Mutational analysis of a minibinder against a Maribacter heavy-metal resistance protein

The target was a heavy-metal resistance protein from Maribacter, with the sequence: MLERKLLLLFFVFATPFLRAQDDCILGVGITPDSTLVEIFQLNEEQTEKVRNWSAELKYRNELLNNQADNLLKRHPQNSPGELGVLAEKYKVISDSMEIVQRLVDIRTLKVFNEKQYELYLNLCEKAYRQPYRVVPTNYRDSIPDK

The starting minibinder had the sequence: DVILEVLLIKAEILEAIEEDDDERAEELIREARREIERVPGSHARLRRELEEALAALIERFRRKRRRRRQ

All structures and binding outcomes described here were computational predictions, not measurements.

The first mutant, L4D/E15D, ranked lower than the starting design. In the binder's first helix, L4 had rested against target A87, Y90 and K91, and E15 against target P80. The mutant could not be placed reliably. A carboxylate probably suited the largely nonpolar surroundings of position 4 poorly, although the two mutations were not separated.

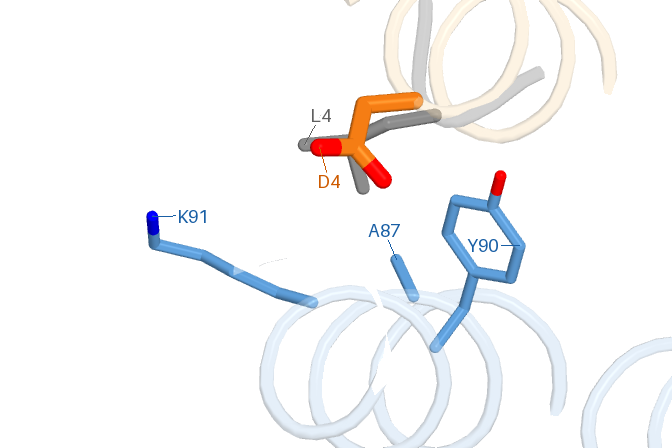
L4D beside target A87, Y90 and K91, with the old side chain in gray, the new one in orange and target residues in blue. Here and below, any dashes link polar atoms that lie close in one sampled model; some don't hold up in repeat predictions, and the text doesn't count them.

L46Q was predicted to strengthen binding and became the working design. The leucine, in the third helix, had made no consistent contact, whereas glutamine hydrogen-bonded to target N65 and lay against L72. Nearby, binder R45 gained a salt bridge to target D69, and binder E49 met target K73. An amide on a flexible chain apparently suited this boundary between polar and nonpolar surface.

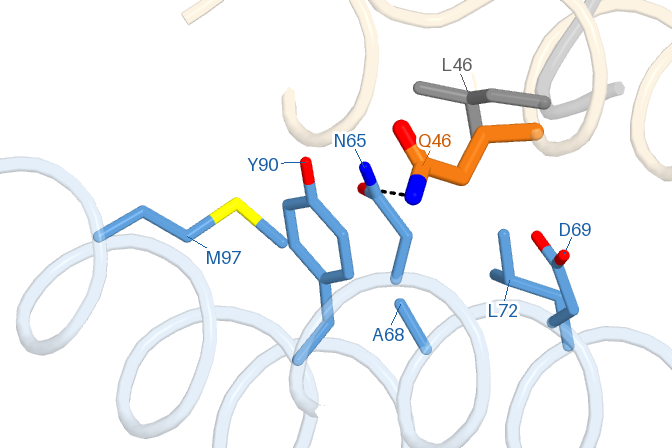
L46Q near target N65, D69 and L72, with the old binder superimposed on the new pose.

I3F/L7S/K10L/R45H ranked far lower than the working design, and its position on the target was uncertain. Binder I3 had contacted target Y90, while L7 had covered target L72, L86 and A87. K10 had hydrogen-bonded to target Q77, and R45 had paired with target D69. Serine plausibly left the hydrophobic patch uncovered, but no single mutation could be blamed.

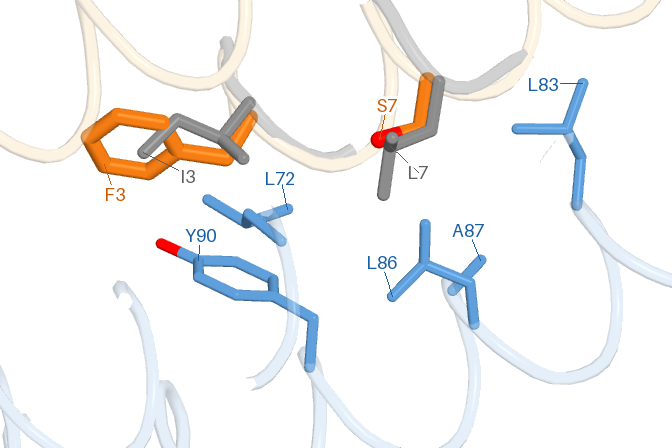
L7S and I3F overlaid on the earlier pose, near target L72, L86, A87 and Y90.

E15G/R45P/Q46Y/A53L was predicted to be deleterious. Glycine kept only a trace of the contact with target P80, and the other new residues did not engage the target consistently. The salt bridge to target D69 and the hydrogen bond to N65 both disappeared. Proline, which lacks a backbone amide hydrogen, may also have disturbed the third helix.

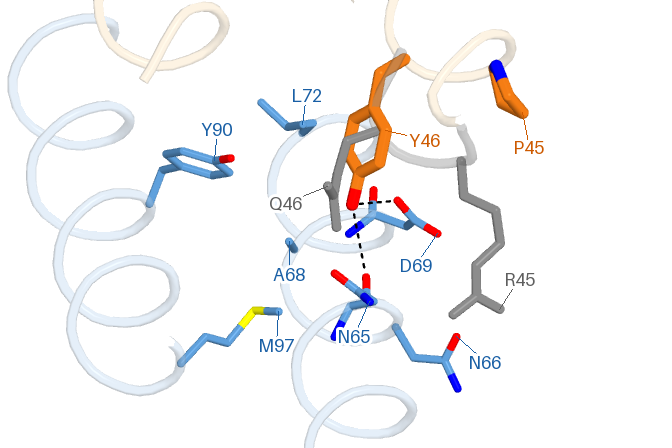
Q46Y and R45P near target N65, D69 and L72.

E15S left the ranking essentially unchanged and was not kept. Serine only grazed target P80, against which glutamate had rested, suggesting that this contact contributed little.

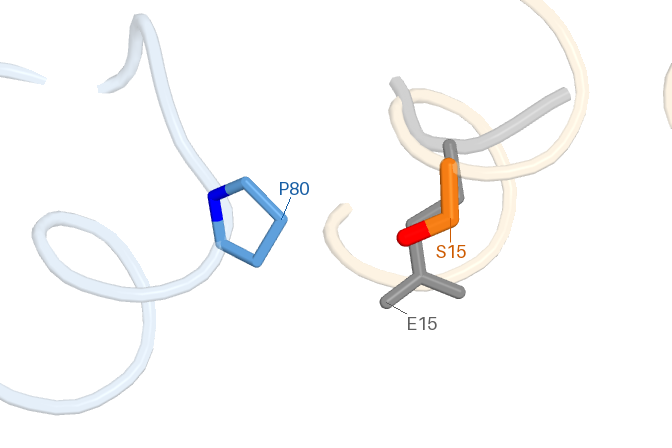
E15S beside target P80.

With I3W, the design was predicted to bind far worse. Isoleucine had sat against target Y90, and its replacement alone was enough to leave no dependable pose. The indole ring was probably too bulky for the space beside the tyrosine.

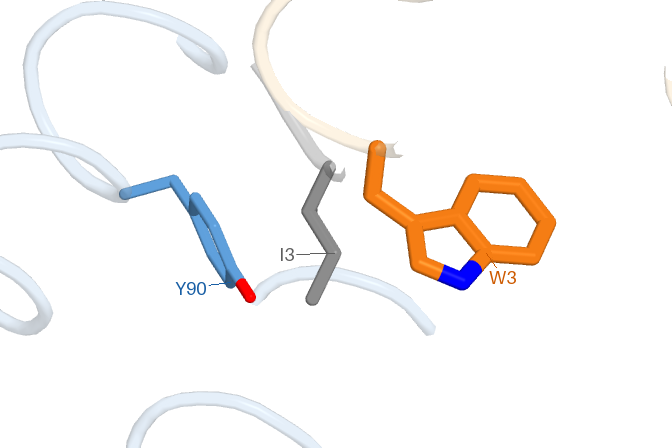
I3W beside target Y90.

Q46E/E49Q was predicted to diminish binding. Position 46 lost its contacts with target N65 and L72, and position 49 exchanged target K73 for a faint contact with D69. Binder R45 also ceased to lie against target D69. Glutamate matches glutamine in shape but cannot donate a side-chain hydrogen bond, and its charge may have been unwelcome near that aspartate.

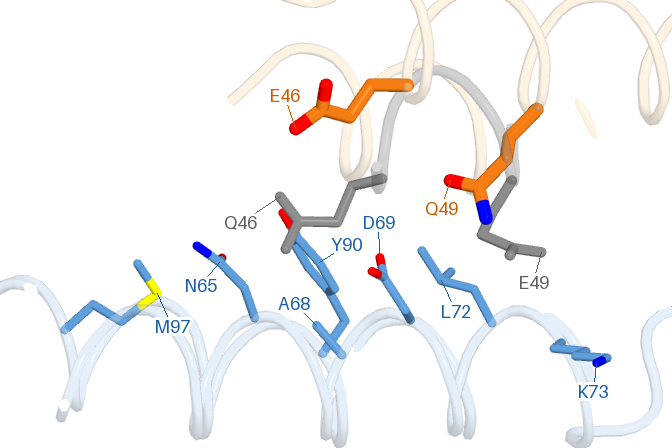
Q46E and E49Q near target N65, D69, L72 and K73.

D1E/L14Q ranked lower, with no well-defined bound arrangement. At the binder's N terminus, D1 had contacted target Y90 and hydrogen-bonded to S94, while L14 in the first helix had covered target S79, P80 and L83. Either lengthening the aspartate or making the leucine polar could have been responsible.

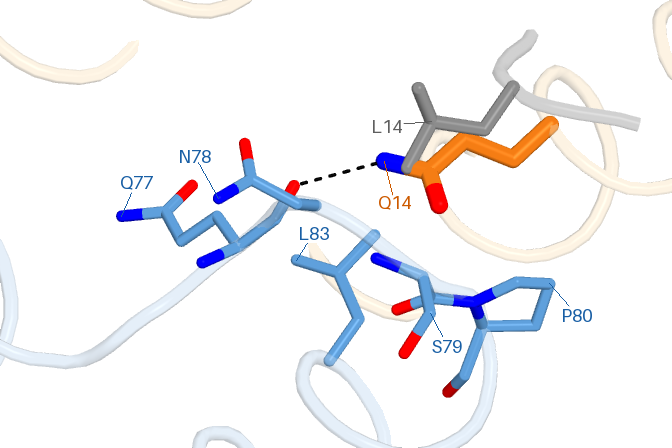
L14Q near target S79, P80 and L83.

K10L on its own was predicted to boost binding greatly and was carried forward. Leucine gave up the hydrogen bond to target Q77 but kept the contact with L83, and binder E18 now reached target P80. A nonpolar partner for the target leucine probably avoided the cost of partly burying a charge. The benefit had been hidden in the earlier quadruple mutant containing this mutation.

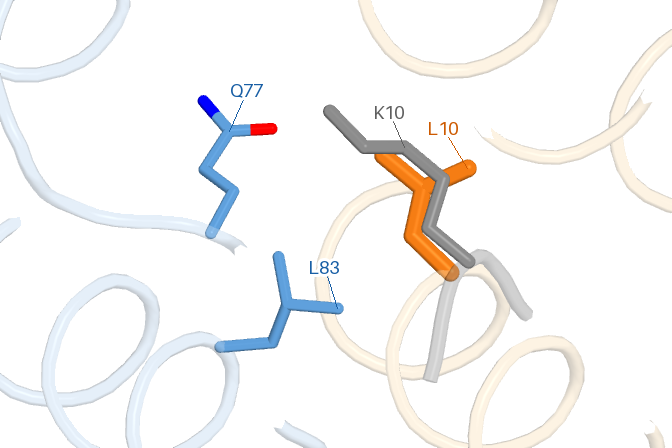
K10L beside target Q77 and L83.

L50V was predicted to be neutral and was not adopted. Both side chains merely brushed target L72 from the third helix, so there was apparently little contact to lose.

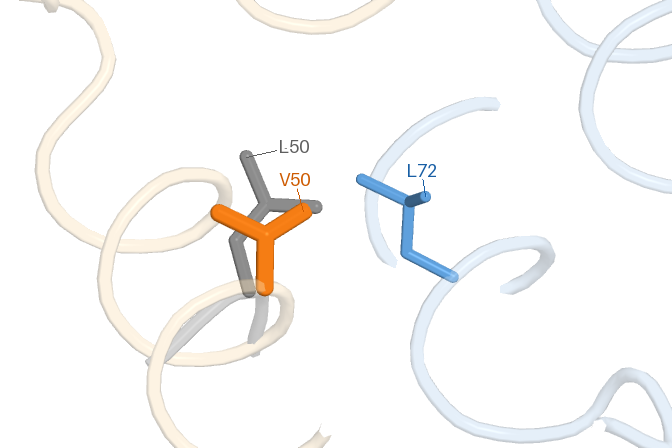
L50V beside target L72.

L7A/L14I ranked far lower and could not be positioned with confidence. Binder L7 had spanned target L72, L86, A87 and Y90, and binder L14 had fitted against target N78, S79, P80 and L83. Alanine removed much of the nonpolar bulk at one site, and isoleucine moved the branch point at the other. Either could have spoiled the fit.

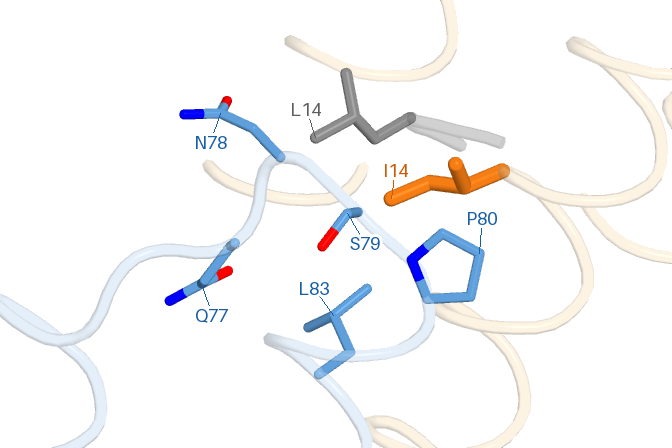
L14I near target N78, S79, P80 and L83.

L4D/L14Y was predicted to weaken binding severely, again without a reliable pose. It replaced the leucine facing target A87, Y90 and K91 with a charge, and the one facing the target loop at N78 and S79 with a large ring. Both mutants containing L4D had thus lost ground, consistent with a need for a nonpolar residue there, although neither isolated it.

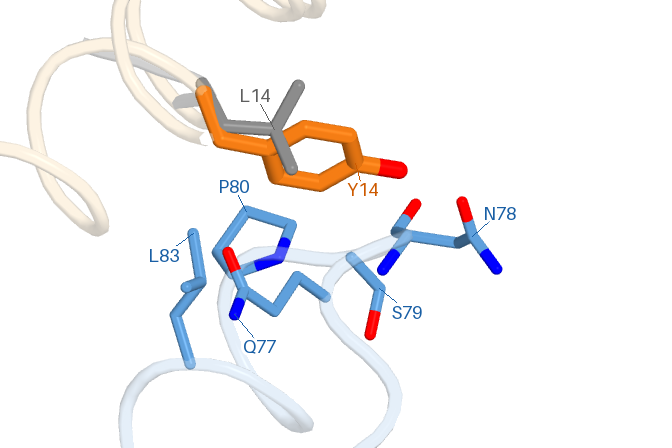
L14Y overlaid on the earlier pose, near target N78, S79, P80 and L83.

S42R/E49R ranked higher and became the working design. In a binder loop, R42 reached target I30, where serine had made no lasting contact. Binder R49 stayed against target L72 and K73 and took over from R45 the salt bridge to target D69. Binder Q46 gained contact with target A68 but lost a hydrogen bond to D69. Together, the gains seemingly outweighed these losses and the closeness of R49 to the like charge of target K73.

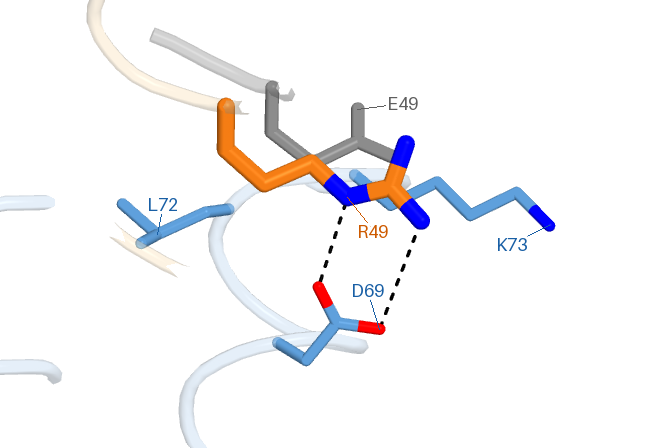
E49R near target D69, L72 and K73.

The L7I mutant was predicted to bind about equally well, and leucine was retained. Isoleucine preserved the contacts with target L72, L86, A87 and Y90, although binder R42 left target I30. This patch appeared to accept either branching pattern when nonpolar bulk was conserved.

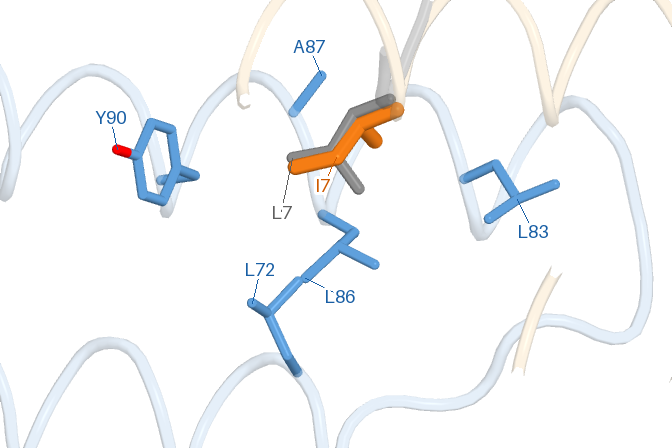
L7I among target L72, L86, A87 and Y90.

R45H/R60H was predicted to weaken binding. Binder R45 had by then formed a salt bridge to target E62 and a hydrogen bond to N66. Farther along the third helix, R60 had hydrogen-bonded to the backbone of target N78. The histidines, shorter and mostly uncharged, kept none of these interactions, which probably explained the decline.

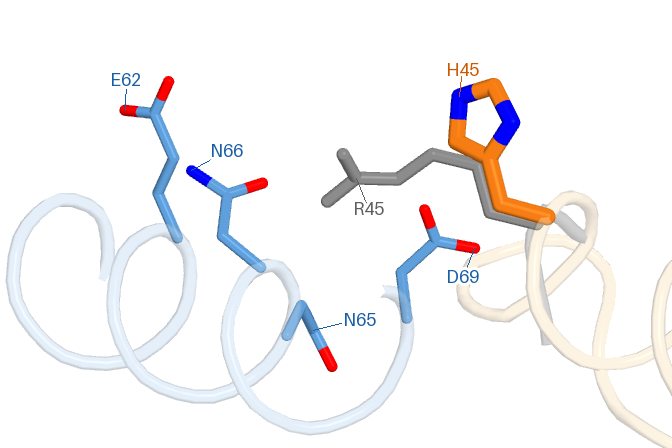
R45H near target E62, N66 and D69.

D1Y/L10F/L14R/E15D ranked far lower, and no trustworthy pose emerged. Binder D1 had hydrogen-bonded to target Y90 and S94, while the other three residues had together covered target N78, S79, P80 and L83. Crowding or added charge there was a plausible cause. Every mutant that replaced binder L14 had fared worse, though always with other mutations present.

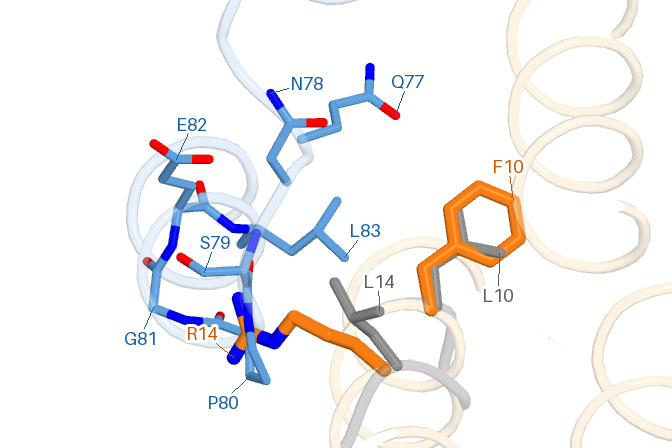
L14R and L10F overlaid on the earlier pose, near target N78, S79, P80 and L83.

L4I/H43F/A53S/A56R was predicted to be beneficial, and all four mutations were kept. In the binder loop, F43 settled against target N65 and M97, which histidine had only skimmed. Binder S53 added a hydrogen bond to target Q77, which R56 touched lightly. Binder I4 kept target Y90 and K91 but not A87. Binder A11 gained target P80, while binder D1 and L7 lost target Y90. The phenyl ring and serine hydroxyl were the likeliest contributors, but neither was tested alone.

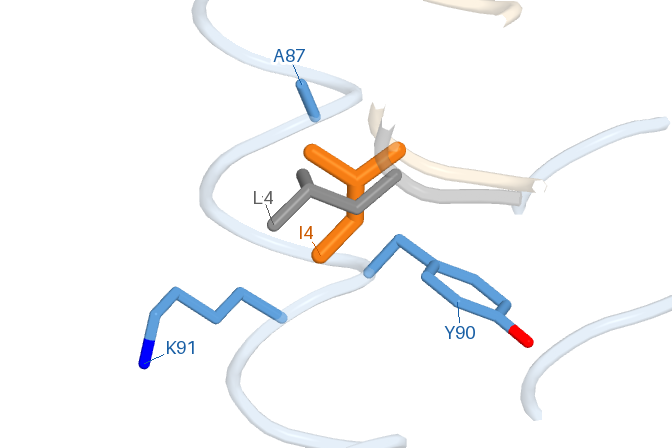
L4I beside target A87, Y90 and K91.

R45L ranked about level with the working design and was set aside. Leucine lay against target D69 in place of arginine's salt bridge to target E62 and hydrogen bond to N66. These polar interactions therefore seemed replaceable, and the earlier cost of R45H/R60H may have arisen at position 60 or from histidine itself.

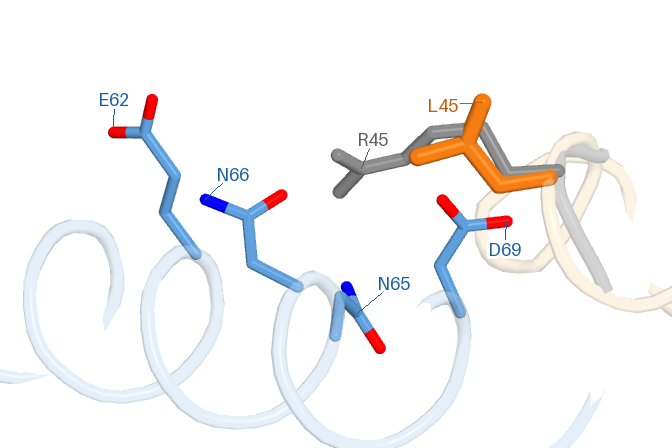
R45L near target E62, N66 and D69.

I4L/L10M/R42S/R56K was predicted to bind worse. Binder L4 regained target A87 and M10 held target L83. Binder D1 and L7 also returned to target Y90, and binder L14 to target L83. Against these gains, position 42 lost target I30 and position 56 lost its slight contact with target Q77. The contacts did not clearly account for the decline.

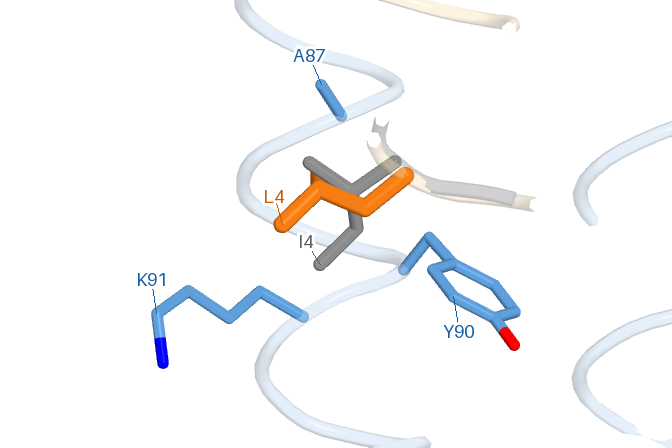
I4L beside target A87, Y90 and K91.

The best design overall carried L4I/K10L/S42R/H43F/L46Q/E49R/A53S/A56R, ranked far higher than the start and had a confidently predicted interface. Its sequence was: DVIIEVLLILAEILEAIEEDDDERAEELIREARREIERVPGRFARQRRRLEESLARLIERFRRKRRRRRQ

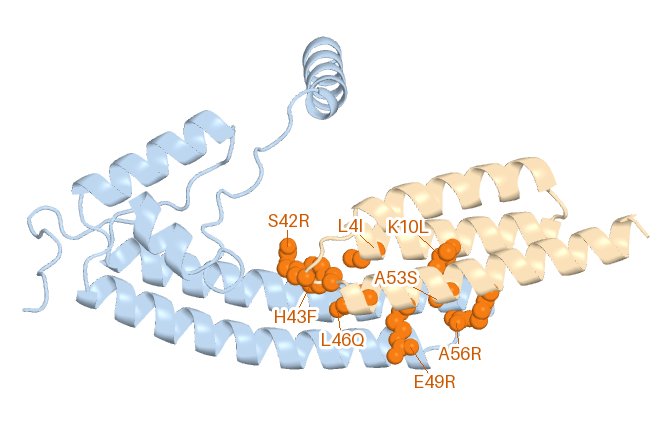
The final complex, with the target in pale blue, the binder in pale orange and side chains differing from the start as orange spheres.

The predictions favored an aliphatic face on the binder's first helix. This comprised isoleucine at 3 and leucine or isoleucine at 4 against target Y90, either of those residues at 7 against target L72, L86 and A87, and leucines at 10 and 14 around target L83 and P80. Leucine at 10 gave the largest gain from a single mutation. On the third helix, they favored polar residues, most clearly glutamine at 46 facing target N65. Arginine at 49 for target D69 and serine at 53 for target Q77 were supported only in combinations, as were the loop residues arginine 42 and phenylalanine 43, which reached target I30 and M97. Binder positions 15, 45 and 50 each tolerated a substitution. The predictions disfavored tryptophan at 3 and, on the less direct evidence of combined mutations, aspartate at 4, small residues at 7, replacements for leucine at 14, and glutamate or tyrosine at 46.